User: A phenylalanine on one strand of the target, hugged by the binder's leucine and arginine side chains, marks this site. The target is a fluoroacetyl-CoA-specific thioesterase-like domain-containing protein, and the design is a 64-residue minibinder.

Target: MALEVGQKFTKEMIVTDKHVVSAISDSIKFDVLATPFLVALIEDTCNSSVLPHLDKGYVSVGVHVDVFHTAATPIGHKVWVESEITEIDGRKITFNVNAFDDVNGDVGFGTHERFIVNFERFSKKS

Starting binder: DVEVRDDPEVRRRAREIAAALRRIYGGPNATVTVRALRRGGRVLFRVIIRRPDMDYILSKLPNQ

Backbone model:
Amino acid sequence: MALEVGQKFTKEMIVTDKHVVSAISDSIKFDVLATPFLVALIEDTCNSSVLPHLDKGYVSVGVHVDVFHTAATPIGHKVWVESEITEIDGRKITFNVNAFDDVNGDVGFGTHERFIVNFERFSKKS
Amino acid sequence: DVEVRDDPEVRRRAREIAAALRRIYGGPNATVTVRALRRGGRVLFRVIIRRPDMDYILSKLPNQ
């Protein structure tokens, strides 16, 4: 199945003590999901949505994130991201993303861009 | 949305998020901006990450 505009995907995680603000900041004790891990789940969701459709030897790499983190998710609660492909422009894929948890409802939204690249060529250009 | 300018604790949180993201996304070559904004009385954070060097490099790769 080829990649198509409108294609949707979802991934989820449970917030643990490894994902909270105190795990990434010595100056803040706050037992809620840290923003960088929401960003990581967004990237993982978008990458996972495209990876099975790529020819052998190809991967996607993230080049742009523009997202809003609008609510804090406590330890033990579920967070999930829904992605939708909104544009395919050659090898660049643009996504709309929405994030939710089982406490607040909406916890994030925004856009993400990834490029499809040949892994061997890309790794040699680093 | 209106940027939060009058709450030092909120602004500090935004700076710490940005610092953490810069450590994760490869340091000074990534552009990381975190803005604290107010919408309807609630504080939220906008995260913008761009890899200008990567975006340039990728734009030069052959079309597949």

How do they fit together?

Reply: That phenylalanine is target F68, met by binder L37, L44 and R46. The binder's second strand pairs, backbone to backbone, with target V63, V65, V67 and H69. Its first helix lies against target I24, F30, T35 and P36, and its second covers target V61, F115, V117 and F122. All structures and binding effects here come from prediction, not measurement.

User: Does R50T make this a better or a worse binder?

Reply: Neither; predicted binding stays comparable. On the second strand, arginine rests against target H64, while threonine hydrogen-bonds to it, apparently an even trade. The parent, meaning the best design so far, remains the starting sequence.

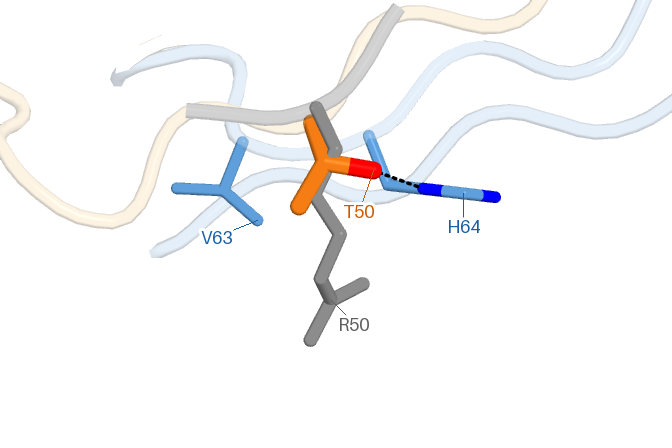
R50T beside target V63 and H64, with the old side chain grey, the new one orange and target residues blue. Only one of the repeated predictions is pictured each time, with dashes for its possible hydrogen bonds; a bond that most other predictions lack is treated as absent in the text.

User: Would I48T count as an affinity-maturing swap?

Reply: No, predicted affinity stays flat. Both isoleucine and threonine at this second-strand position only graze target H64, V65 and D66, so there is probably little hydrophobic contact to lose. The swap is dropped.

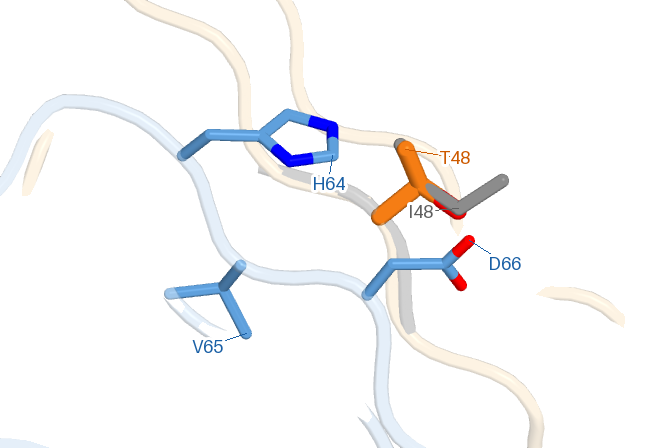
I48T beside target H64, V65 and D66.

User: Does L58A favour or disfavour binding?

Reply: It favours predicted binding, and this variant becomes the parent. In the second helix, leucine contacts target V61, F115 and V117. Alanine keeps only F115, but its backbone hydrogen-bonds to target R91, and binder D55 reaches target V63. The helix may settle differently, which could outweigh the lost packing.

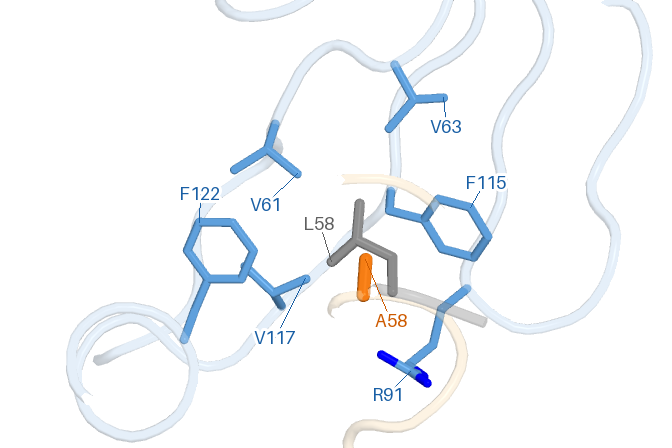
L58A among target V61, V63, R91, F115, V117 and F122.

User: Is binding preserved in the variant with Y25H and F45Y?

Reply: Yes, it is predicted to be essentially preserved. In the loop after the first helix, tyrosine touches target V39 and E43. Histidine keeps V39, loses E43, and adds target A40 and P36, hydrogen-bonding to the latter's backbone. Binder position 45 pairs with target H69 through its backbone, which either ring allows. Neither swap is kept.

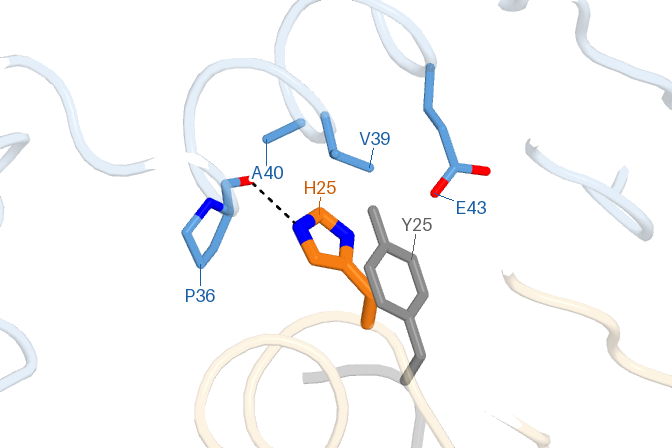
Y25H near target P36, V39, A40 and E43.

User: Do L44A, I48V, A58V and Q64S together leave affinity intact?

Reply: Yes, computed affinity is intact. On the second strand, A44 keeps target T70 but loses F68, while V48 gains target D66. V58 gives up target R91 and F115, and terminal S64 lets go of target Y58. New packing of binder M54 against target V61 and V63 may compensate. The parent stands.

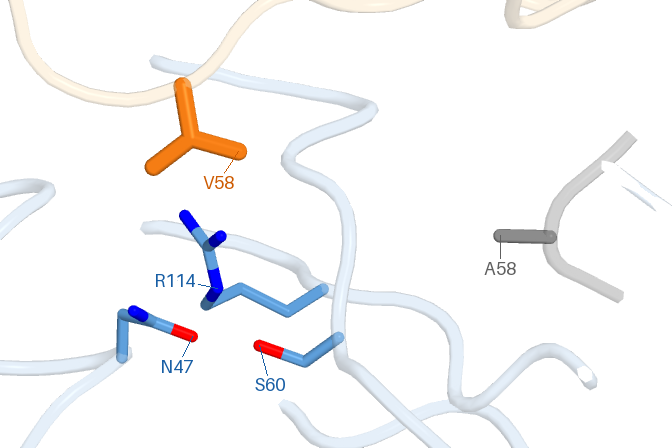
A58V with target N47, S60 and R114, the old binder overlaid on the new pose.

User: Is the binder better or worse with R50K?

Reply: Neither; it is modelled as comparable. Lysine, long and positively charged like arginine, leans on target H64 in its place. The swap is not carried forward.

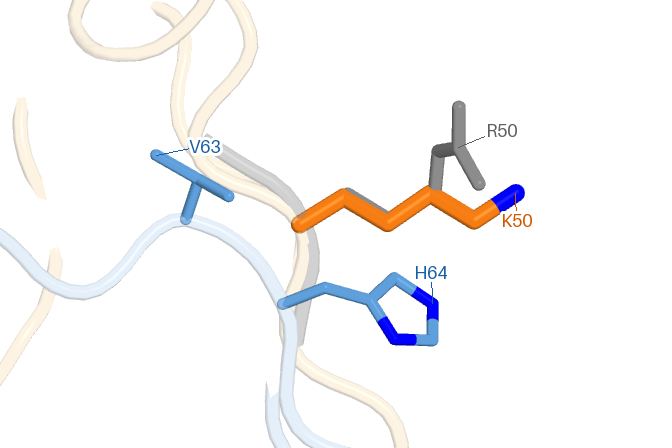
R50K beside target V63 and H64.

User: Would D1F with R23F mature affinity?

Reply: No, expected affinity stays flat. At the binder's N terminus, F1 meets target F68, which aspartate only skims, but binder L44 loses that same ring. In the first helix, R23 hardly reaches target I24, and F23 finds no lasting partner. The added aromatics seem to buy nothing overall, and neither is kept.

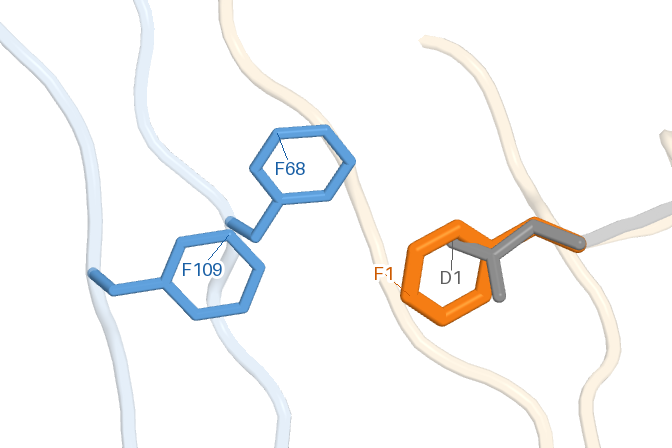
D1F near target F68 and F109.

User: Do I24M and M54P together favour or disfavour binding?

Reply: They favour it in the prediction, and both enter the parent. In the first helix, M24 settles against target P36, which isoleucine only brushes. In the second, position 54 moves from target F122 to F115 and V117, while binder A58 loses target R91 and F115. Binder R50 also gains a salt bridge to target E113. Proline's rigid, nonpolar ring plausibly suits a helix start facing hydrophobic residues, but neither swap can be credited alone.

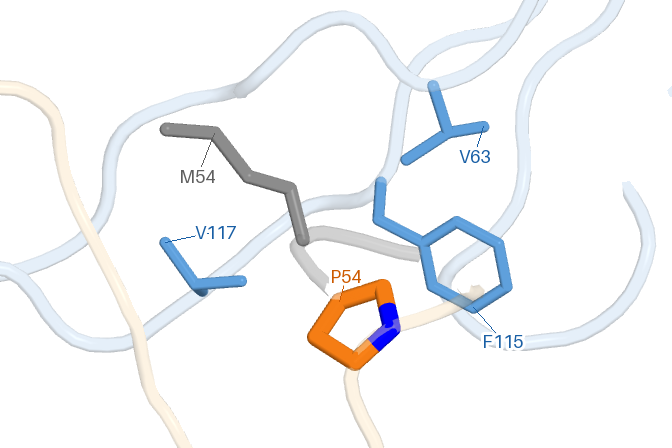
M54P with target V63, F115 and V117, the old binder overlaid on the new pose.

User: Is binding preserved with R12Q, E16D, R51E and I57V?

Reply: It is predicted to be preserved and improved, so all four join the parent. In the first helix, Q12 lies against target I28, whereas arginine only grazes target S27, and binder E9 reaches I28 too. D16 keeps the hydrogen bond to target S25 but not S27. E51 retains the strand pairing with target V63, losing a bond to target G62. V57 trades target R121 for V61, a good match for a small nonpolar side chain. Better seating of both helices may explain the gain, though no swap is isolated.

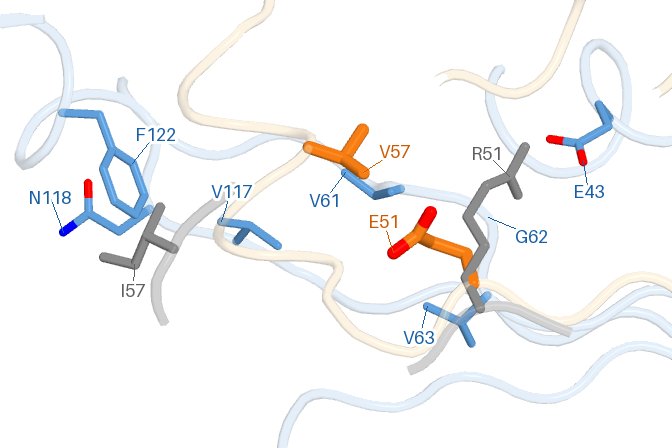
R51E and I57V with target E43, V61, G62, V63, V117, N118 and F122.

User: Do R39M, F45Y, E51Y and L61H leave affinity intact?

Reply: No, predicted affinity drops, and the parent stays. Local contacts don't explain it: binder positions 39 and 61 have little or no hold on the target either way, and Y45 and Y51 keep their strand pairing. Farther off, binder E9 and Q12 lose target I28, and R13 loses target F30, suggesting a displaced first helix.

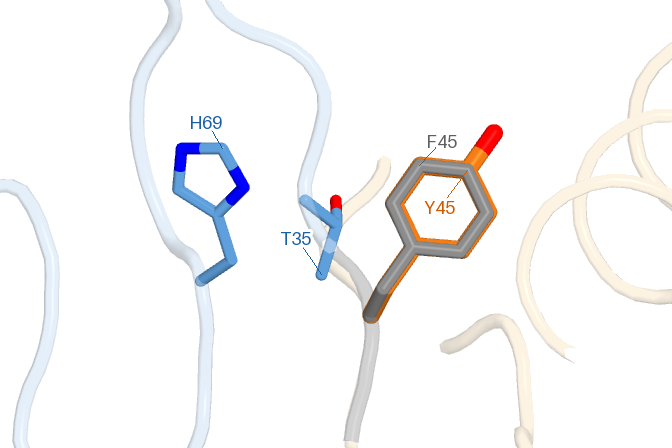
F45Y near target T35 and H69.

User: Does D55Y give a better or a worse binder?

Reply: Neither; computed binding is comparable. In the second helix, aspartate forms a salt bridge with target R91 and touches target F122. Tyrosine hydrogen-bonds to R91 and spreads over target F115, V117 and F122. Extra packing may simply offset the lost charge pair. The parent keeps D55.

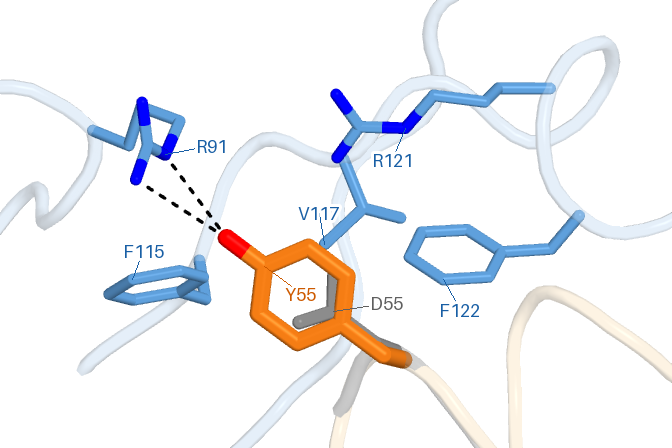
D55Y among target R91, F115, V117, R121 and F122.

User: Are R13E and Q64L an affinity-maturing pair?

Reply: No, modelled affinity stays flat. In the first helix, position 13 keeps target I28 and exchanges target F30 for V21, so packing may matter more there than charge. Terminal position 64 touches target F119 with either side chain. Both swaps are dropped.

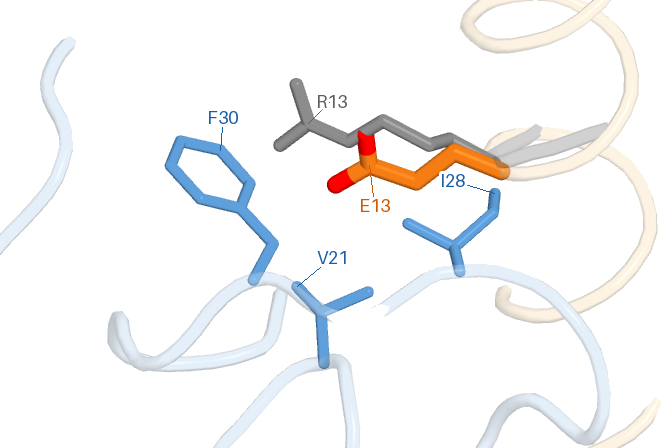
R13E near target V21, I28 and F30.

User: Does A58Y favour or disfavour binding?

Reply: It is predicted to do neither. Alanine sits against target V117, while tyrosine reaches target R121 and K125. Binder P54 picks up V117, but it and V57 lose target V61. The second helix apparently accommodates a large ring by rearranging its contacts. A58 stays.

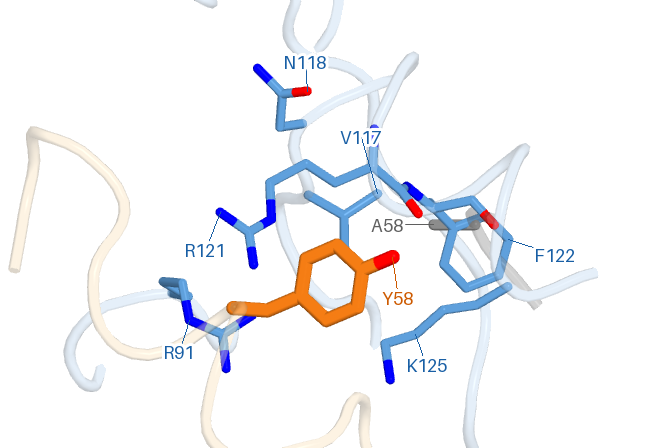
A58Y with target R91, V117, N118, R121, F122 and K125, the old binder overlaid on the new pose.

User: Is binding preserved in the variant with D16E and V47K?

Reply: No, predicted binding is greatly reduced, and the variant is discarded. E16 loses aspartate's hold on target S25. K47 keeps the strand pairing with target V67, but its side chain leaves target V39 for T35 and V67. The first helix also loses target I28 and F30. Placing a charge among largely nonpolar residues is probably costly, though that cannot be separated from the effect of D16E.

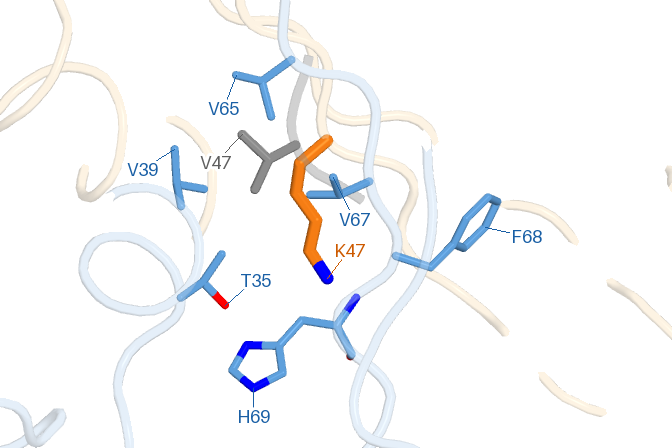
V47K among target T35, V39, V65, V67, F68 and H69.

User: Does affinity stay intact with R13V, F45V, R50I and L61N?

Reply: No, it is expected to drop, so none is kept. V13 retains target I28 but loses F30, and I50 scarcely reaches target H64. V45 keeps its strand pairing and adds target T35, while loop residue N61 loses a faint contact with target V59. Binder E9 also leaves target I28, and L44 leaves target F68. Several small losses may add up.

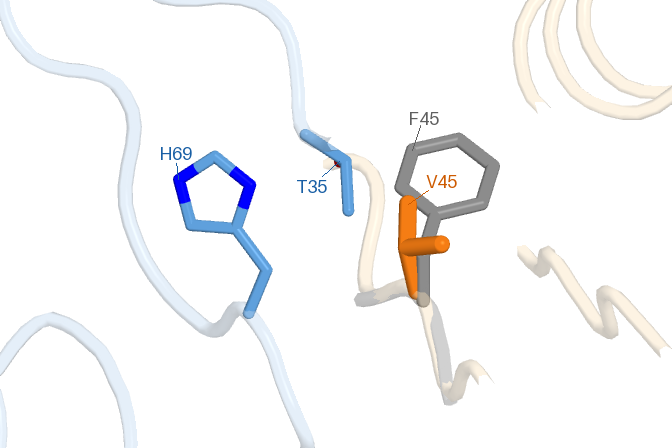
F45V near target T35 and H69.

User: Is the binder better or worse for V47I?

Reply: Neither; it stays comparable in the prediction. Isoleucine keeps valine's contact with target V39 and its backbone bond to target V67, and adds target T35. Both are nonpolar, branched residues suited to strands, which likely makes them interchangeable here. The parent retains V47.

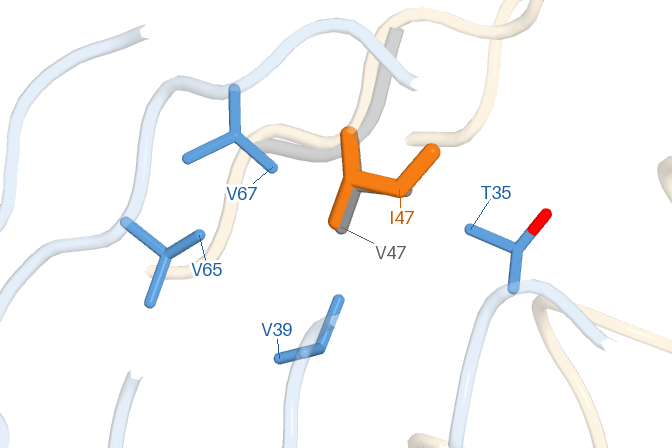
V47I among target T35, V39, V65 and V67.

User: Would R50T mature affinity in the current parent?

Reply: No, predicted affinity again stays flat. Threonine replaces arginine's packing against target H64 with a hydrogen bond, and the backbone of binder I49 bonds to H64 too, while binder Y25 loses its bond to target E43. The swap is not adopted.

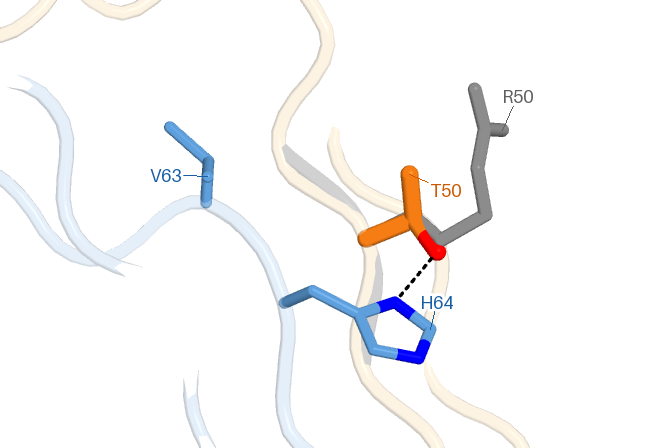
R50T beside target V63 and H64.

User: Which design comes out best overall?

Reply: The one carrying R12Q, E16D, I24M, R51E, M54P, I57V and L58A. It is predicted to bind far better than the start, with a confidently modelled interface.

Its sequence: DVEVRDDPEVRQRARDIAAALRRMYGGPNATVTVRALRRGGRVLFRVIIREPDPDYVASKLPNQ

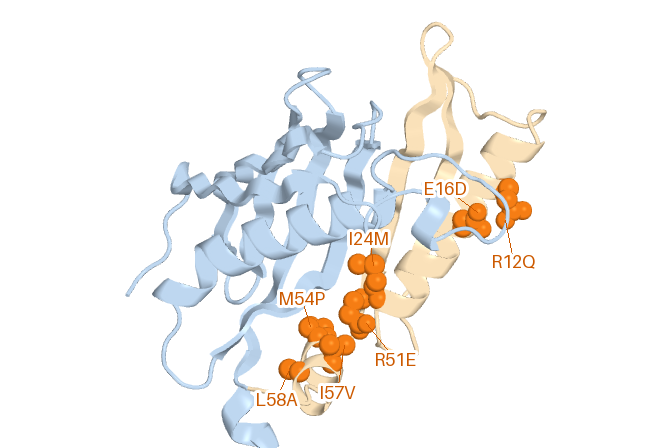
The whole final complex, with the target pale blue, the binder pale orange and side chains that differ from the start as orange spheres.

User: What does this target want from a binder?

Reply: The predictions favour a paired strand supported by two helices. Binder positions 45, 47, 49 and 51 supply the backbone bonds, with valine or isoleucine at 47 facing target V39. Binder L37, L44 and R46 surround target F68, and R46 forms a salt bridge with target D66. Position 50 accepts arginine, lysine or threonine beside target H64.

In the first helix, they favour D16 at target S25, nonpolar side chains at 17, 20, 21 and 24 around target P36, and positions 9, 12 and 13 covering target I28. In the second, they favour compact P54, V57 and A58 over target V61, F115 and V117, although tyrosine is tolerated at 58. Either aspartate or tyrosine at 55 can engage target R91. Of the retained swaps, only L58A shows a predicted gain on its own.

They argue against lysine at 47 combined with glutamate at 16, and against combinations that loosen the first helix from target I28, a feature of every variant predicted to bind worse. Extra aromatic bulk brings no computed gain wherever it is tried.